The target is acetone carboxylase, possibly just one domain of it, with this sequence: MSDVDVCSAKGCSAPATRALLWNNPRLHTPERRKAWLACPDHQGSLGSFLGSRGFLKDDVEHESGADHTV

The starting binder is an antibody Fv, with these heavy-chain and light-chain variable domains: VH: QVQLVQSGAEVKKPGASVKVSCKASGYNFEDEYMNWVRQATGQGLEWMGWILPYIDDTGYAQKFQGRVTMTRNTSISTAYMELSSLRSEDTAVYYCARPIDYSRGYAFGYWGQGTTVTVSS VL: QSVLTQPPSVSAAPGQKVTISCSGSSSNIGSFYVSWYQQLPGTAPKLLIYDNNKRPSGIPDRFSGSKSGTSATLGITGLQTGDEADYYCGTNDSSSDDAFVFGGGTKLTVL

This is the structural model for those sequences.
């Protein structure tokens, strides 16, 4: 079966090519990284959701199976 | 005005499951975490977990891992909490709660009216 | 048992002042903002204090919060019989990924 990691956006099944690394400073230590996966079509919207809240820390290339979390 | 309206009381037998709903209004449902908190009679508040409706992301208290599932239907602005393998100790009032806003973490400014779940043997 | 310790009960006369403590650790109160909740008999909890010491709209200034080190304190002055309720502190805990924890609760009796 395919091991393609899919975009985290609601209802999206496109392959993810980016990982949006984030934390909530009110909930997490500064070193903590959670990841949302994004296809090209949803990189902007997912990034804006996190960025407008001050949660976005990095946006990096994603290859299937990579674990970006800390 | 933000309102959280929960489903009605439930009576269940041990081993069954219960699914409580929380219908939200007065804000963009996808933008804010929805949390679930329970309280057994005469006992304290117990946080169960959260869901972010925007992407169906969840986090559960360790005590409930494997028994709780939090979901949502964004088209009707409704969050759900399902608890399986019920025991008498799960008899409680179940609340949905939302932070005052995302930047305040877990400062729960909005609460549903509560749903009583009774698990009788 | 909660990792946040509150006294089980406190009491004071109308018009007096009371404080309610909440003791935790560096992984919770020492690292994160504390909130306080009032629960009147038979009702849902109500947010009294957020961000350690801030009041939401509609909460009178006789309710106050503070935090020092790994402890937080709720202060209530000018006690009224309507303040008779259960009071909970809460915060998250970095040792339990994304988790929130309430204190065990304090029953305030106004005598």
């Amino acid at each position: 079966m395919s091991d393609v990691d899919v975009c985290s956006a609601k209802g999206c099944s496109a392959p993810a090519t980016r990982a949006l690394l984030w934390n909530n400073p009110r909930l997490h230590t500064p070193e903590r990284r959670k990841a949302w996966l994004a296809c090209p079509d949803h990189q902007g919207s997912l990034g804006s959701f996190l960025g407008s809240r001050g949660f976005l820390k990095d946006d990096v290339e994603h290859e299937s199976g990579a674990d970006h979390t800390v | 005005q933000v309102q959280l309206v929960q489903s009605g009381a439930e009576v269940k037998k041990p081993g069954a499951s219960v699914k409580v709903s929380c219908k939200a209004s007065g804000y963009n449902f996808e933008d804010e975490y929805m949390n679930w908190v329970r309280q057994a009679t005469g006992q304290g508040l117990e946080w169960m977990g959260w869901i972010l409706p925007y992407i169906d992301d969840t986090g559960y208290a360790q005590k409930f891992q494997g028994r709780v599932t939090m979901t949502r239907n964004t088209s009707i602005s409704t969050a759900y909490m399902e608890l399986s393998s019920l025991r008498s100790e799960d008899t409680a009032v179940y609340y949905c709660a939302r932070p005052i806003d995302y930047s305040r973490g877990y400062a729960f400014g909005y609460w549903g009216q509560g749903t009583t779940v009774t698990v009788s043997s | 048992q909660s990792v946040l310790t509150q006294p089980p009960s406190v009491s004071a006369a109308p018009g007096q002042k009371v404080t309610i403590s909440c003791s935790g650790s560096s992984s919770n109160i020492g690292s994160f903002y504390v909130s306080w909740y009032q629960q009147l008999p038979g009702t849902a909890p109500k947010l009294l204090i957020y961000d350690n010491n801030k009041r939401p709209s509609g909460i009178p200034d006789r309710f106050s919060g503070s935090k020092s080190g790994t402890s937080a304190t709720l202060g209530i002055t000018g006690l009224q019989t309507g303040d008779e309720a259960d009071y909970y502190c809460g915060t998250n805990d970095s040792s339990s990924d994304d988790a929130f924890v309430f204190g065990g609760g304090t029953k305030l009796t106004v005598l």

Numbering is sequential along each chain, not by an antibody scheme. The target site has a hydrophobic patch, where strand residue W36 joins helix residues L46 and F49. It also offers a loop carrying R26, L27 and H28, and further positive charges at K10, R32, K34 and R53. All structures and binding effects described here come from prediction, not laboratory measurement.

The first variant changes D to G at heavy-chain position 31 and S to A at heavy-chain position 103. The aspartate forms a salt bridge with target R53, and the serine a backbone hydrogen bond with target R26. Would this variant lose grip on the target?

No, its predicted grip stays about the same, so the starting design remains the incumbent, the best so far. The glycine only grazes target F49 and R53, and the alanine grazes R26. Heavy-chain Y54 gains a hydrogen bond to the backbone of target S45, which may offset the losses.

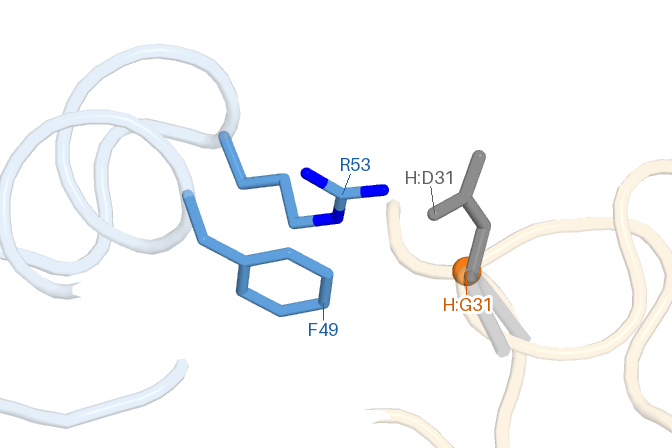
D to G at heavy-chain position 31, with the old side chain gray, the new residue orange, and target F49 and R53 blue. Throughout, dashed lines are the polar contacts of just the one model drawn; only those that persist from model to model count as bonds in the text.

Now take S to A at heavy-chain position 103 alone, again replacing the serine that bonds to target R26. Would it beat the incumbent?

Probably not; they are predicted to be even. The hydrogen bond goes, as does the packing of heavy-chain Y106 against target L27, suggesting that neither is essential here.

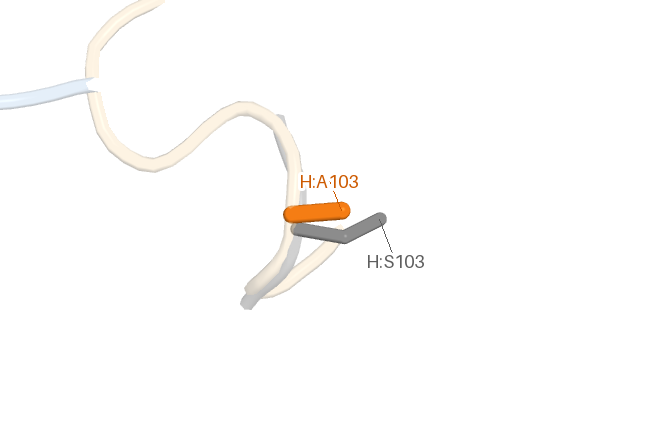
S to A at heavy-chain position 103, with no target residue near enough to draw.

Heavy-chain Y54, in CDR-H2, lies against target W36, L46 and F49. Does Y to E at position 54 help or harm binding?

It harms predicted binding greatly, and the variant cannot be placed reliably on the target. A carboxylate is costly to strip of water and probably suits this hydrophobic patch poorly.

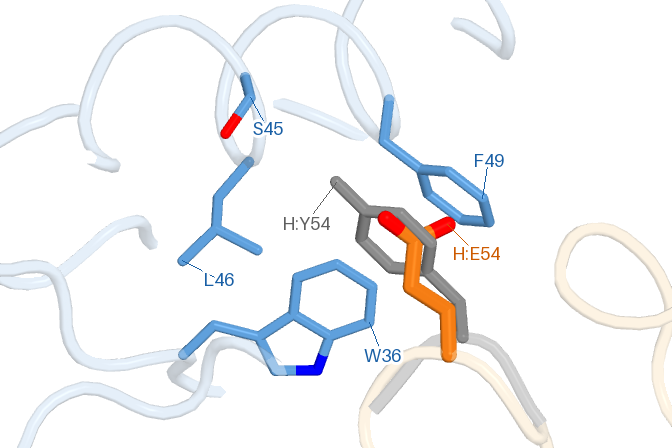
Y to E at heavy-chain position 54, laid onto the incumbent's pose beside target W36, S45, L46 and F49.

Light-chain D97, in CDR-L3, pairs with target R32. Might D to E at position 97 make a weaker binder?

Not weaker, just about equivalent in the prediction. The longer glutamate keeps the salt bridge and also rests against R32, apparently to little advantage.

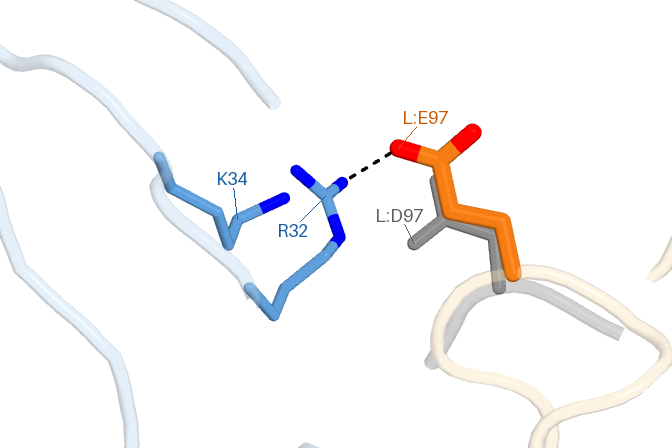
D to E at light-chain position 97, with target R32 and K34.

D to Q at light-chain position 97 puts a neutral amide in place of that partner of target R32. What does it do to the strength of the complex?

Nothing notable, as computed. The glutamine makes no lasting target contact, so the salt bridge seems dispensable, as ion pairs exposed to water often are.

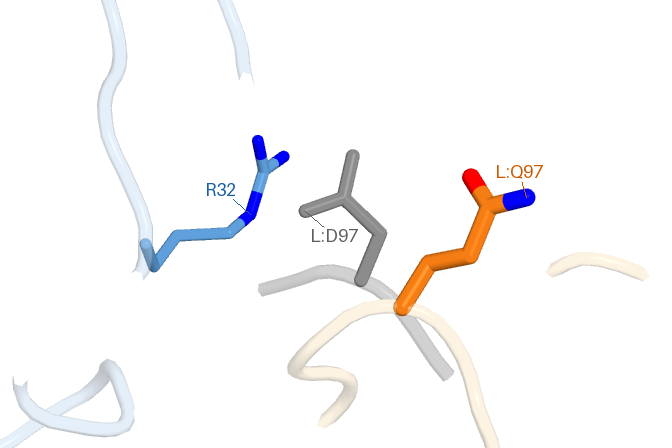
D to Q at light-chain position 97, with target R32.

Y to I at heavy-chain position 54 swaps the ring on target W36, L46 and F49 for a branched aliphatic side chain. Does the target get a stronger partner?

No, a much weaker one is predicted, with no dependable binding geometry. Hydrophobicity alone appears insufficient; isoleucine lacks the ring's reach and flat face.

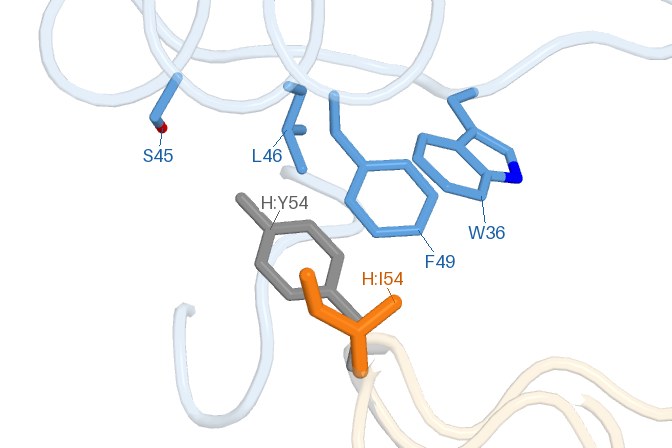
Y to I at heavy-chain position 54, with target W36, S45, L46 and F49.

The next variant combines Y to F at heavy-chain position 54, on the same patch, with D to G at heavy-chain position 57, where the aspartate brushes target W22 and W36. Would it lose grip?

Yes, its modelled grip loosens, and its placement is uncertain. The missing hydroxyl could matter, as could the lost aspartate or a more flexible loop, but the two mutations cannot be separated.

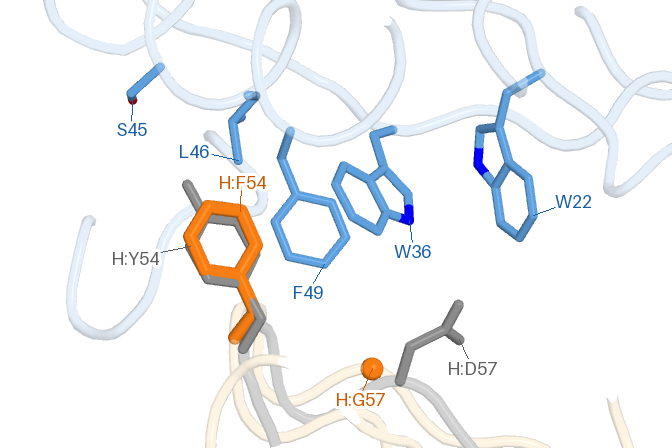
Y to F at heavy-chain position 54 and D to G at 57, with target W22, W36, S45, L46 and F49.

Y to W at heavy-chain position 54 offers target W36, L46 and F49 a larger aromatic. Assuming it were built, would it beat the incumbent?

Probably not; it is predicted to fall short, though by less than the glutamate or isoleucine variants. No trustworthy pose emerges, but an aromatic face may partly substitute for tyrosine without matching its fit.

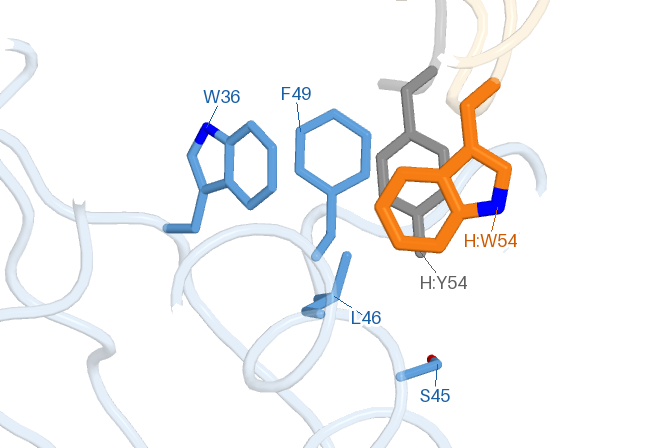
Y to W at heavy-chain position 54, with target W36, S45, L46 and F49.

Consider Y to K at heavy-chain position 54, on the hydrophobic patch, together with D to S at light-chain position 51, whose CDR-L2 aspartate pairs with target R26. Do they help or harm?

They harm predicted binding severely, leaving no settled pose. Charge at position 54 is a plausible cause, although losing the partner for target R26 may contribute.

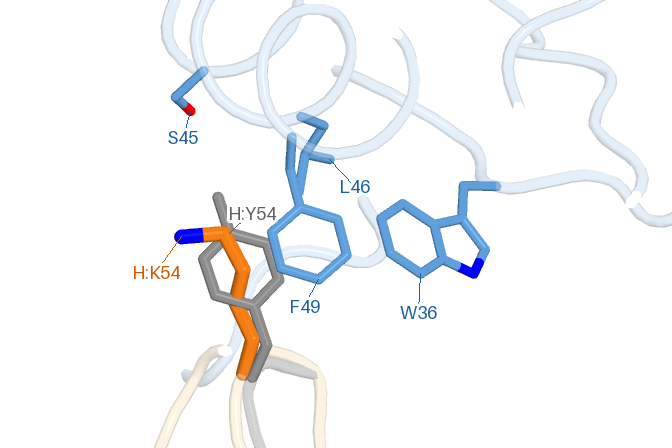
Y to K at heavy-chain position 54, with target W36, S45, L46 and F49.

Heavy-chain D57, in CDR-H2, only skims target W22 and W36. Might D to W at position 57 make a weaker binder?

Yes, a far weaker one by prediction, with no reliable contacts to inspect. There may be no room for an indole, or the aspartate may do more than its light contact suggests.

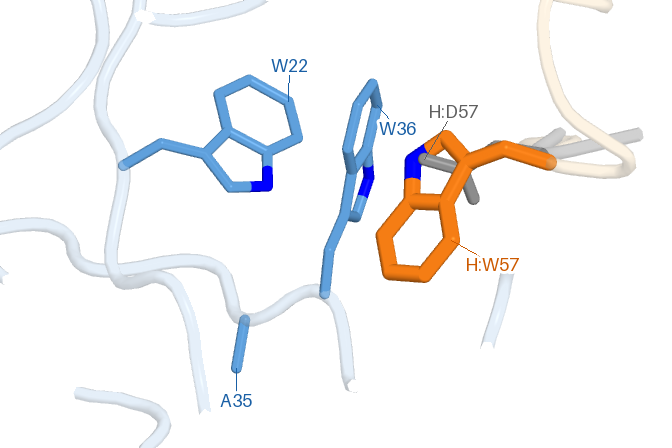
D to W at heavy-chain position 57, with target W22, A35 and W36.

D to L at heavy-chain position 57, beside target W22 and W36, now comes with F to N at light-chain position 32, whose CDR-L1 ring covers target L27 and H28. What happens to the strength of the complex?

Its computed strength drops sharply, and the pose is unresolved. Either the leucine's bulk or the loss of aromatic packing could be responsible.

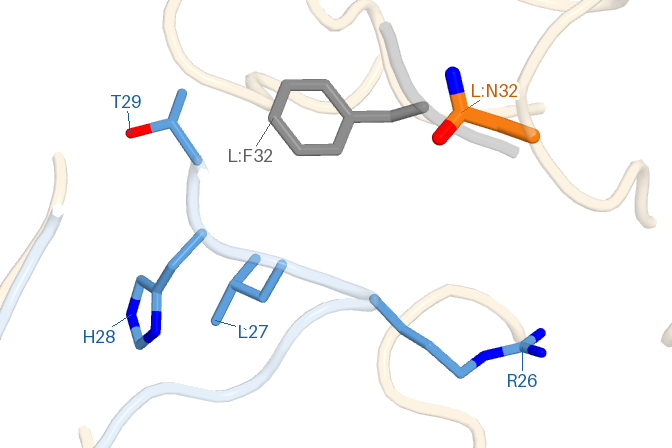
F to N at light-chain position 32, with target R26, L27, H28 and T29.

Heavy-chain L52, in CDR-H2, nestles against target W36 and F49. Does L to H at position 52 give the target a stronger partner?

No, a much weaker one is expected, and it docks without confidence. A polar imidazole is probably a poor replacement for leucine against these two rings.

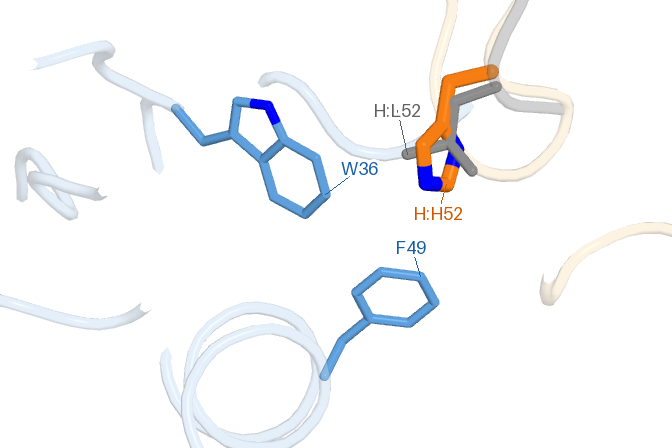
L to H at heavy-chain position 52, with target W36 and F49.

Y to E at heavy-chain position 54 and D to F at heavy-chain position 57 replace the ring on the hydrophobic patch and the acid near target W22 and W36. Would this variant lose grip?

Yes, its predicted grip loosens greatly, with no convincing pose. Glutamate alone fares similarly, so a ring at 57 apparently cannot make up for the one lost at 54.

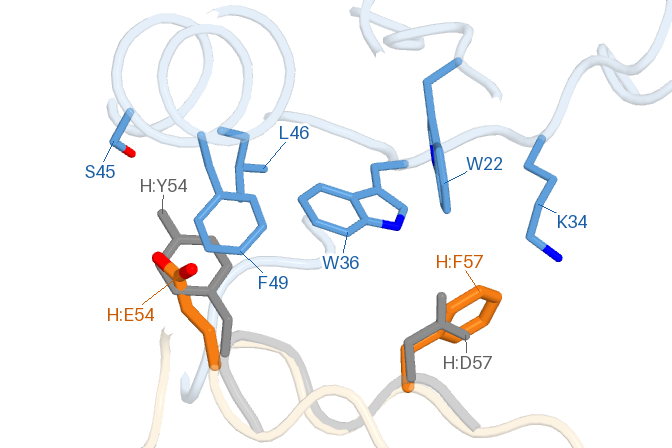
Y to E at heavy-chain position 54 and D to F at 57, laid onto the incumbent's pose with target W22, K34, W36, S45, L46 and F49.

Heavy-chain Y102, in CDR-H3, leans on target R53. Would Y to L at position 102 beat the incumbent?

Probably not; they are about even in the model. The leucine touches target F49, R53 and F55 and makes a backbone hydrogen bond with N24. These extra contacts do not explain the tie, and the starting design stays.

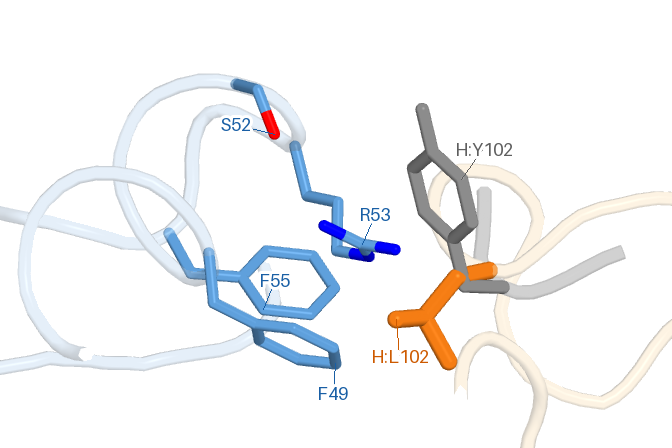
Y to L at heavy-chain position 102, with target F49, S52, R53 and F55.

Another variant has I to V at heavy-chain position 55 and R to V at heavy-chain position 104. The CDR-H2 isoleucine contacts target S8 and W36, while the CDR-H3 arginine sits near target R26. Does the pair help or harm?

It helps predicted binding, and both mutations pass into the new incumbent. Heavy-chain V55 keeps both contacts, heavy-chain V104 scarcely reaches target R26, and light-chain N92 gains a hydrogen bond to the R26 backbone. Relief of repulsion between the arginines is a likely reason, though neither mutation is tested alone.

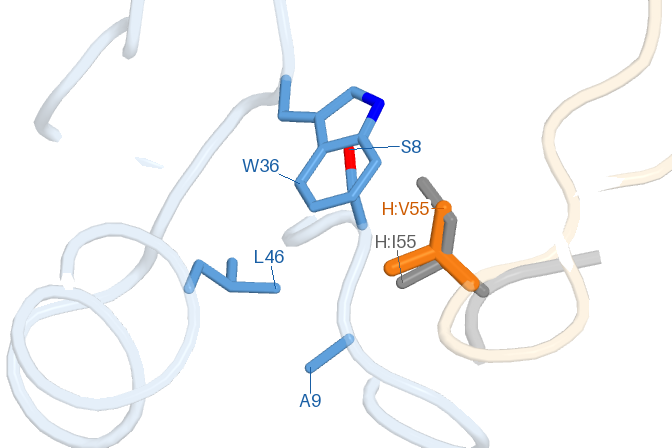
I to V at heavy-chain position 55, with target S8, A9, W36 and L46.

In this incumbent, heavy-chain Y106 of CDR-H3 rests on target L27. Might Y to W at position 106 make a weaker binder?

Not weaker; it is predicted to be stronger, and becomes the incumbent. The tryptophan still lies on L27, perhaps covering it more fully. Light-chain D97 gains a salt bridge with target K34, while light-chain N92 loses its hydrogen bonds to the backbones of target R26 and L27, so the effect may not be purely local.

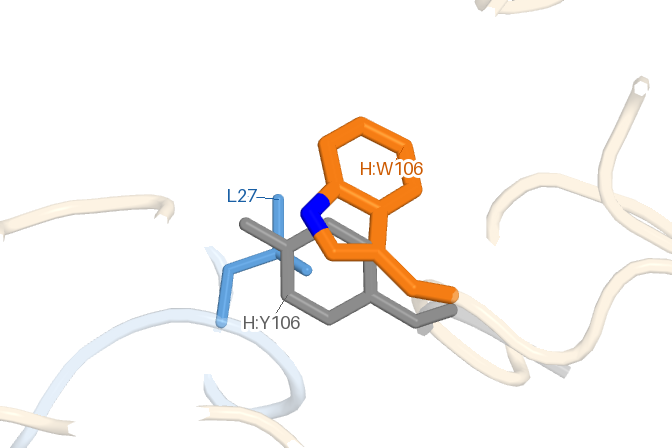
Y to W at heavy-chain position 106, with target L27.

The best design overall carries three heavy-chain mutations, I to V at position 55, R to V at position 104 and Y to W at position 106: VH: QVQLVQSGAEVKKPGASVKVSCKASGYNFEDEYMNWVRQATGQGLEWMGWILPYVDDTGYAQKFQGRVTMTRNTSISTAYMELSSLRSEDTAVYYCARPIDYSVGWAFGYWGQGTTVTVSS VL: QSVLTQPPSVSAAPGQKVTISCSGSSSNIGSFYVSWYQQLPGTAPKLLIYDNNKRPSGIPDRFSGSKSGTSATLGITGLQTGDEADYYCGTNDSSSDDAFVFGGGTKLTVL

It is predicted to bind far better than the start, with moderate confidence in its modelled interface.

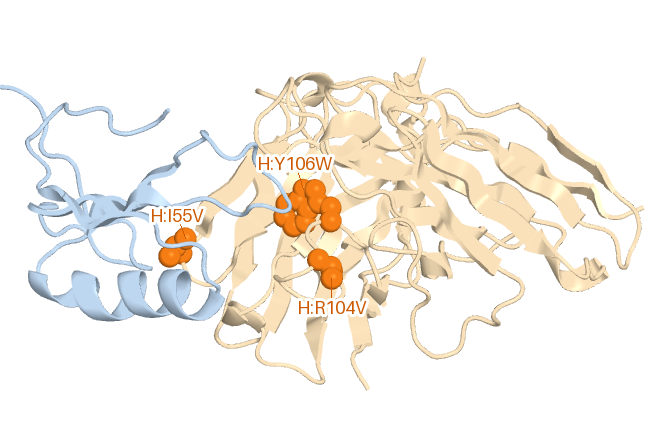
The whole final complex, with the target pale blue, the binder pale orange and the mutated side chains as orange spheres.

So what does this target want? The predictions favor a closely fitted hydrophobic CDR-H2 over target W36, L46 and F49: leucine at heavy-chain 52, tyrosine at 54 and a branched aliphatic such as valine at 55. In the final model, heavy-chain Y54 also hydrogen-bonds to the backbone of target S45, and heavy-chain D57 to target W36. Avoid replacing that tyrosine, putting histidine at heavy-chain 52 or adding bulk at 57.

Around target L27, the predictions favor aromatics, with tryptophan at heavy-chain 106 and light-chain F32 retained. Near target R26, they favor a design with neutral valine instead of arginine at heavy-chain 104 and an acid at light-chain 51, although the evidence for these two positions and light-chain F32 comes from paired mutations. Heavy-chain 31, 102 and 103 and light-chain 97 tolerate the substitutions tried, and adding contacts there brings no predicted gain.